# Designing a minibinder for a Lacticaseibacillus MPN domain

The starting design is an 89-residue minibinder set against an MPN domain-containing protein from Lacticaseibacillus. All structures and binding outcomes here are computed, not measured.

Target sequence: MKTTIKVTQNAVMVTSVKLVQTKIPLSWAGVPILGELTATYVAQQIIGDDASESLLAMFLDTKNQVIAAQRVFIGTVNKALAAPREILQSALLCNAVSFIMAHNHPSGDCTPSDADRQQMQAMELAGNVVGIKMLDSLVVSPEDAYSIKSNAHMA

Starting binder: SSFASLYSAFKGNSPESRAKALKFFRLAVKFIERYLEENKGSVDKEKLYSALIDFLKEKGLSEEELKELLRAIAPYIEFEIARILRRKV

A model of the two together, with the target as the first chain:
């Protein structure tokens, strides 16, 4: 939505806000996510061997095809709380119907921590409030994976 | 899960069945990558699928599991073939 405010001599400048959809280049654009196997494999290819923790959101259309993705390199401070606002903002801007979260464990052990599970619950709740369903949260490494929704290793 | 039921091809939702499904999915993708590299992007899909089937049987996938796996992941296999060919251009 575009709002333009004309500046007068004594007016404070008001920043207009325009919603701009920026397509992120993605070699995986259009990939059909057929289930945990496809989601896990794609997540592993994008972030699975990252040297530090990365958070990935894959945004899906009504045909479960990936229409956008967001990759965030997670810092050590407030990582559990930093993602919901930015992820859901991106989901809304790309008109996602659903999304899949993933992050990697550089250690190679994809067993989720209590913090990982709490982050998944918070993100799922926030998605439900805005009407965009989180289909799963995955923990990945090059040779292991864990689906939090299925509560199971997949490697 | 709201995903397609690929796991039905491996008869259950046990951790072992899920791990087997992922293992063979990864093997299929790696085989396709190797096949396309060896054929320099020249693709006869019928030959590729026949070779993939033989490969997966050799790795221990049963006829029933193979049939269900291929049916469930065919759209992804087609996407993956296109992605690999696009990357080599």
């Amino acid at each position: 939505m575009k709002t333009t405010i004309k500046v007068t001599q004594n007016a404070v400048m008001v920043t207009s806000v325009k919603l701009v959809q920026t397509k992120i280049p993605l070699s995986w654009a259009g990939v059909p996510i057929l289930g945990e196997l496809t989601a896990t494999y794609v997540a592993q290819q994008i972030i699975g061997d990252d040297a530090s923790e990365s958070l990935l959101a894959m945004f899906l259309d009504t045909k479960n095809q990936v229409i956008a993705a967001q990759r965030v390199f997670i810092g050590t401070v407030n990582k559990a709380l930093a993602a919901p606002r930015e992820i859901l903002q991106s989901a809304l801007l790309c008109n996602a119907v659903s999304f899949i979260m993933a992050h990697n464990h550089p250690s190679g052990d994809c067993t989720p921590s209590d913090a990982d599970r709490q982050q998944m619950q918070a993100m799922e709740l926030a998605g439900n409030v805005v009407g965009i369903k989180m289909l799963d949260s995955l923990v990945v490494s090059p040779e292991d994976a864990y689906s939090i929704k299925s509560n199971a290793h997949m490697a | 899960s709201s995903f397609a039921s690929l796991y039905s091809a491996f008869k259950g939702n046990s951790p072992e069945s899920r791990a087997k499904a992922l293992k063979f999915f990864r093997l299929a993708v790696k085989f396709i990558e190797r096949y396309l590299e060896e054929n320099k992007g020249s693709v006869d899909k019928e030959k590729l699928y026949s070779a993939l089937i033989d490969f997966l049987k050799e790795k221990g996938l049963s006829e029933e599991e193979l049939k269900e796996l291929l049916r469930a992941i065919a759209p992804y296999i087609e996407f993956e073939i296109a992605r690999i060919l696009r990357r080599k251009v």

The binder's N-terminal loop places F3 against target I33, G35, E36, I100 and L135. Its first helix lays L22, F25, R26 and V29 along target L37, T40 and Y41, while R18 forms a salt bridge with target E36. Its third helix brings P75, Y76 and F79 to the target's W28–T38 stretch. Each variant is compared with the baseline, the best design so far.

## Variant 1: F25T

With F25T in place, the binder is predicted to underperform the baseline. F25 rests on target L37 and Y41, a hydrophobic surface that small, polar threonine probably covers poorly. The variant has no reliable pose and is dropped.

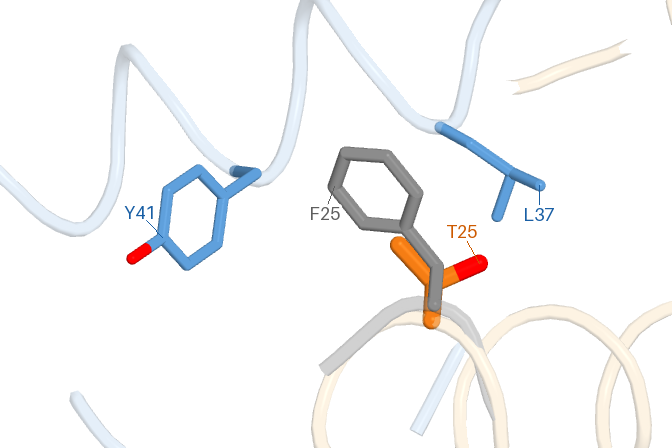
F25T overlaid on the earlier pose near target L37 and Y41, with the old side chain gray, the new one orange and target residues blue. Dashes in these pictures mark polar contacts in a single prediction; some don't hold up in repeat predictions, and the text doesn't count them.

## Variant 2: L22F

With L22F, the binder ends up binding better in the prediction. Leucine touches target L37 and T40; the larger ring keeps both and reaches Q44 and M154, plausibly burying more surface. Binder F25 gains target T38, and R26 trades its hydrogen bond to target Q44 for the P142 backbone. L22F joins the baseline.

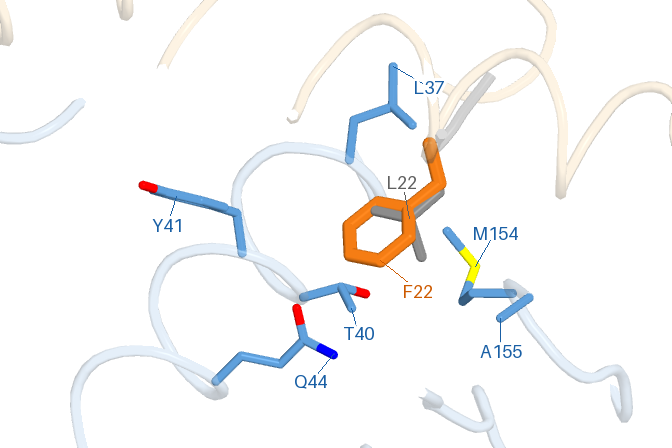
L22F with target L37, T40, Q44 and M154.

## Variant 3: R26L

According to the prediction, R26L makes the binder worse at holding the target. Leucine still meets target Y41 but cannot replace arginine's hydrogen bond to the P142 backbone, suggesting that the polar tip matters. R26 stays.

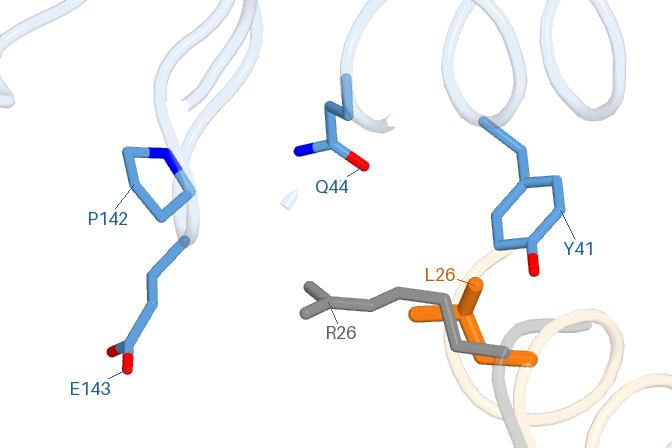
R26L beside target Y41 and P142.

## Variant 4: F25T

Applied to the L22F baseline, F25T is predicted to be detrimental to binding. Phenylalanine spans target L37, T38 and Y41, whereas threonine reaches only L37. Binder A19, A21 and R26 also lose contacts, so the ring may steady the whole helix. The mutation is discarded.

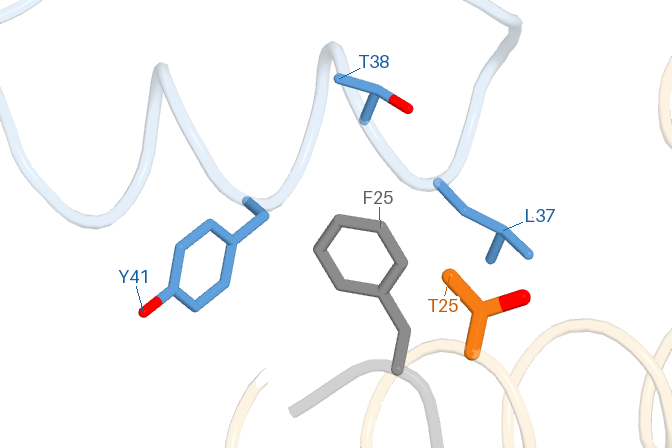
F25T facing target L37, T38 and Y41.

## Variant 5: F25L

If we introduce F25L, we see much looser predicted binding, and F25 is kept. No dependable pose emerges to replace the ring's contacts with target L37, T38 and Y41. Hydrophobicity alone seems insufficient here.

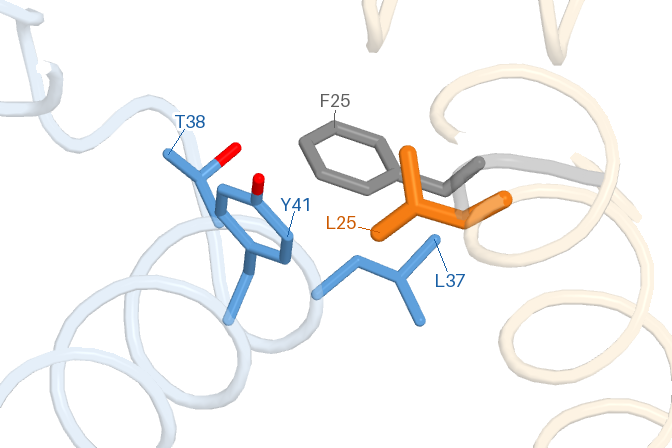
F25L near target L37, T38 and Y41.

## Variant 6: F3L

With F3L in place, the modelled binder appears to match the baseline. F3 lies against target I33, L34, G35, I100 and L135, while leucine retains only G35. The contacts do not explain why this costs so little. The baseline is unchanged.

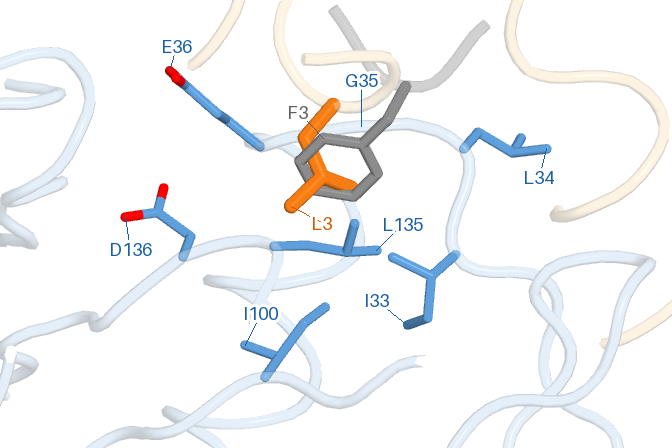
F3L among target I33, L34, G35, I100 and L135.

## Variant 7: F25I

As for F25I, the binder is expected to bind far worse, and no trustworthy pose is found. Branched isoleucine presumably cannot mimic a flat ring across target L37, T38 and Y41. F25 remains.

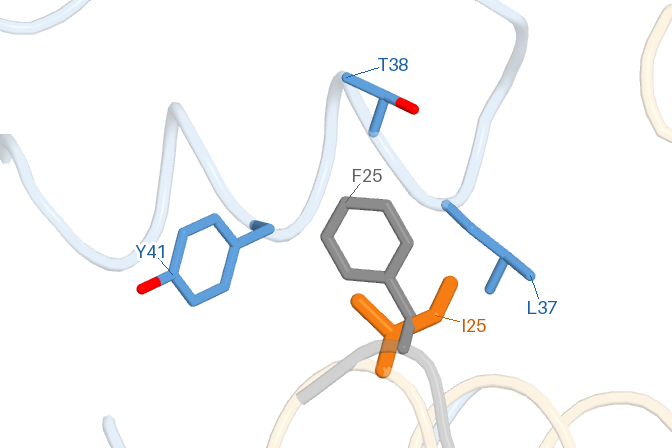
F25I alongside target L37, T38 and Y41.

## Variant 8: L6D

According to the prediction, L6D makes the binder better at holding the target. Leucine by now only grazes target G35, and aspartate only grazes L34, so direct contact does not explain the gain. The effect may be indirect: binder A19 gains a backbone hydrogen bond with target M154, and R26 bonds to the target's E143 backbone. L6D is carried forward.

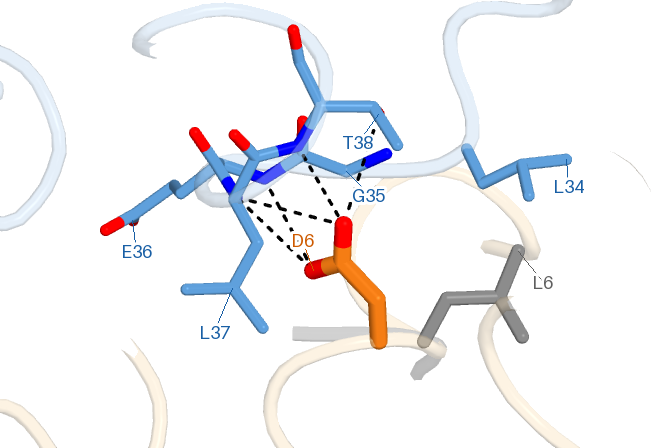
L6D near target L34 and G35.

## Variant 9: I84V

I84V is predicted to be neutral for binding. Neither side chain at this third-helix position touches the target consistently, so losing a methyl group probably matters little. It is not adopted.

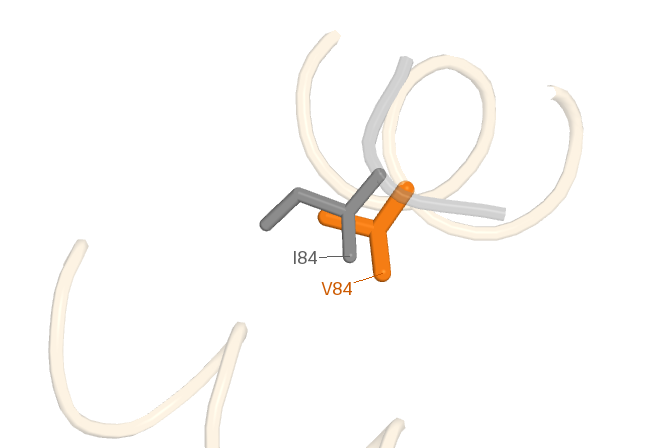
I84V, with no target residue close enough to draw.

## Variant 10: Y76I

If we introduce Y76I, computed binding loosens. Tyrosine bridges target V31, T38 and Y41, while the shorter isoleucine reaches only T38. Binder Y7, F25 and R26 lose contacts too, and a new hydrogen bond from binder E33 to target Y41 apparently cannot compensate. Y76 is retained.

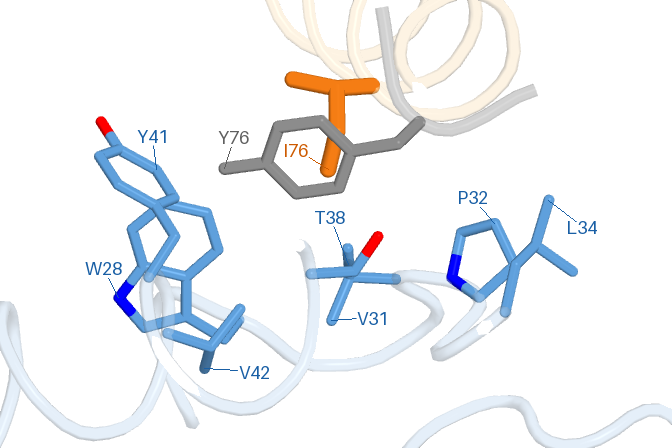
Y76I with target V31, T38 and Y41.

## Variant 11: F79L

With F79L in place, the binder is predicted to fall far short of the baseline. The ring covers target W28, G30, V31 and P32; leucine loses the tryptophan and proline, both natural partners for an aromatic face. Binder F3, A19 and R83 also shed contacts. The variant is set aside.

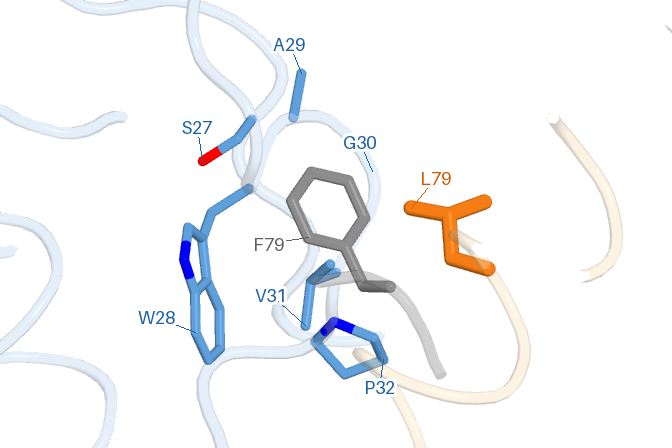
F79L against target W28, G30, V31 and P32.

## Variant 12: D6M

As for D6M, predicted binding ends up about as good as before. Aspartate's glancing touch on target L34 disappears, methionine finds no stable partner, and binder F25 loses target T38. Negative charge therefore seems inessential here, though D6 stays.

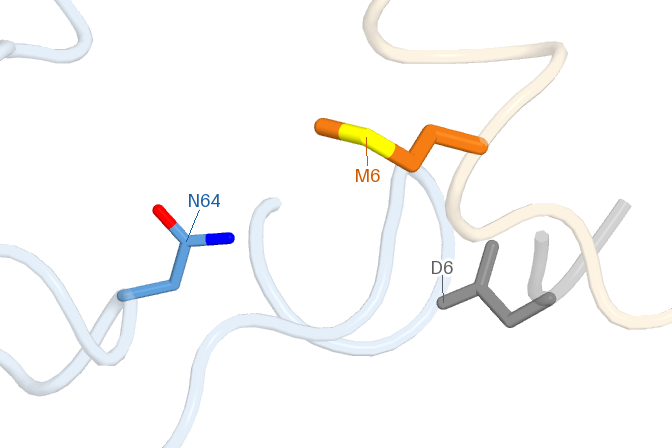
D6M near target N64, with the old binder overlaid on the new pose.

## Variant 13: F3Y

According to the prediction, F3Y strengthens the binder's hold. Tyrosine keeps phenylalanine's contacts, adds target E36, A39 and D136, and hydrogen-bonds to D136. Since leucine matched phenylalanine here, the hydroxyl is a likelier source of the gain than hydrophobic bulk. Binder R26 leaves the target's E143 backbone to bond with T40 and Q44 and lean on Y41, while F22 loses target L37 and Q44. F3Y enters the baseline.

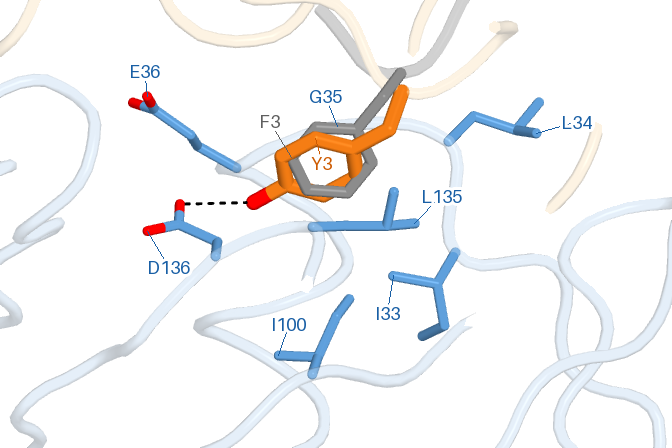
F3Y with target I33, L34, G35, E36, I100, L135 and D136.

## Variant 14: F25Y

Applied to this binder, F25Y is predicted to harm binding, although tyrosine keeps target L37 and T38, adds Y41 and hydrogen-bonds to T38. The cost may lie nearby: binder F22 shifts from target D144 and A155 toward L37, T40 and Y41, and R26 loses its bond to target T40. Phenylalanine is kept.

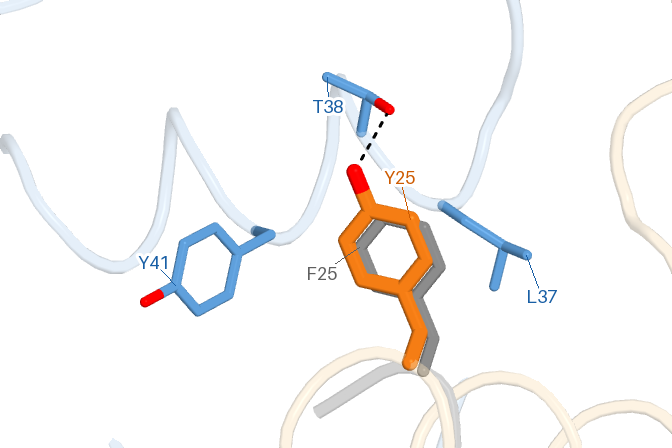
F25Y beside target L37, T38 and Y41.

## Variant 15: S1F

If we introduce S1F, we see looser modelled binding. The terminal serine brushes target N64, whereas phenylalanine rests on K63. Binder A4 gains a backbone hydrogen bond with target E36, but R26 loses its bonds to target T40 and Q44, perhaps the greater cost. S1 remains.

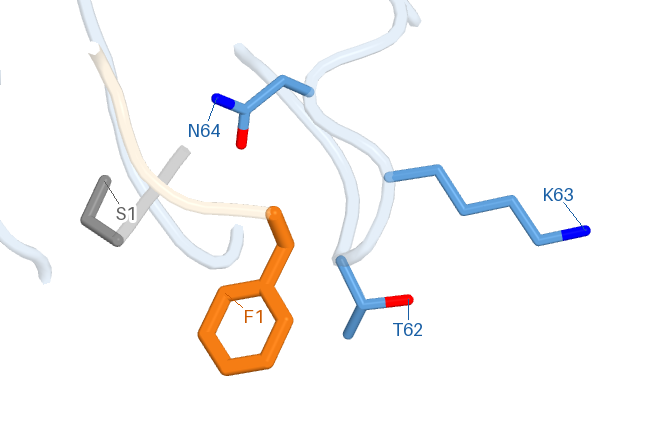
S1F near target K63 and N64, with the old binder overlaid on the new pose.

## Variant 16: F79M

With F79M in place, the binder appears in the model to underperform the baseline. Like leucine, methionine keeps target G30 and V31 but misses W28 and P32, again suggesting a need for the ring. Binder F25 picks up target W28, yet R26 loses its hydrogen bonds. F79 stays.

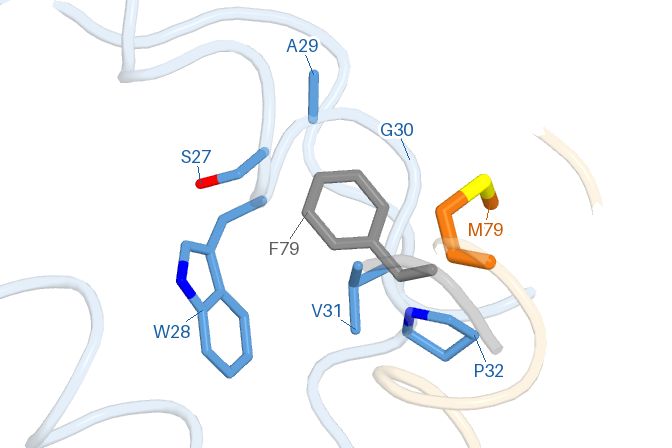
F79M facing target W28, G30, V31 and P32.

## Variant 17: F22L

As for F22L, the binder ends up with weaker predicted binding. F22 now sits against target D144, A145, M154 and A155; leucine keeps only A155 and settles on L37 and T40. Hydrogen bonds from binder R26 to target T40 and binder E33 to target Y41 vanish, despite gains elsewhere. The ring's reach again seems useful, and F22 is retained.

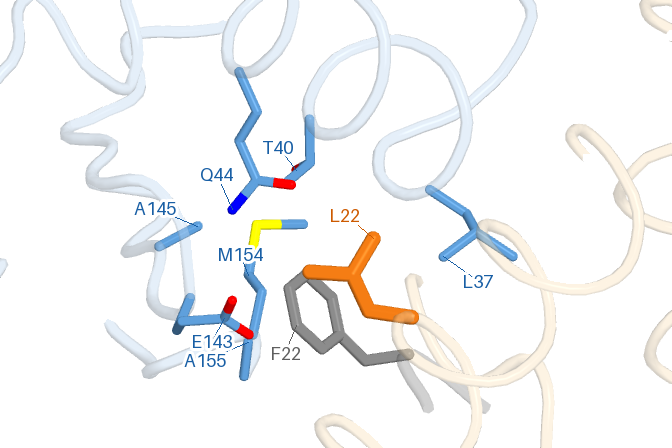
F22L with target L37, T40, A145, M154 and A155.

## The resulting design

The best design is variant 13, carrying F3Y+L6D+L22F. It is predicted to bind far better than the start, with a confidently modelled interface.

Final binder: SSYASDYSAFKGNSPESRAKAFKFFRLAVKFIERYLEENKGSVDKEKLYSALIDFLKEKGLSEEELKELLRAIAPYIEFEIARILRRKV

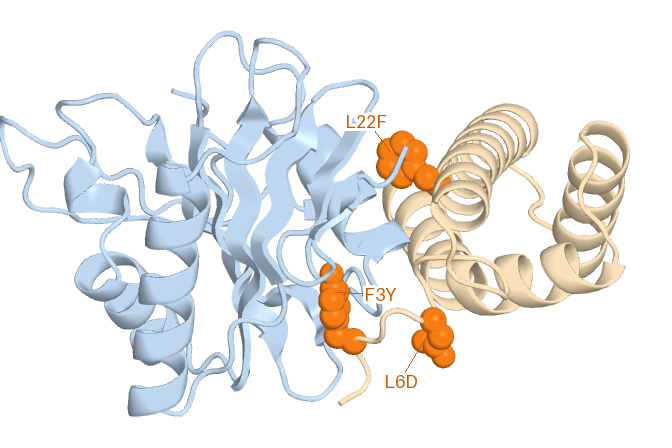
The final complex, with the target pale blue, the binder pale orange and the side chains that differ from the start as orange spheres.

## What this target wants

The predictions favor aromatic side chains at the binder's main contact points. Position 25 calls for phenylalanine over target L37 and T38, and position 79 for phenylalanine across target W28–P32. Phenylalanine at 22 reaches the target's C-terminal residues, tyrosine at 76 meets target Y41, and tyrosine at 3 pairs ring packing with a hydrogen bond to target D136.

Among polar contacts, the predictions favor arginine at 26, bonding to target T40 and Q44. Binder R18 keeps its salt bridge to target E36, though it is never varied. Position 6 does equally well with aspartate or methionine, and position 84 tolerates valine.

The models argue against trading the rings at 22, 25, 76 or 79 for aliphatic side chains, removing the polar tip at 26, or adding a ring at 1. Even tyrosine at 25 is disfavored: a new contact may not help if neighboring residues lose theirs.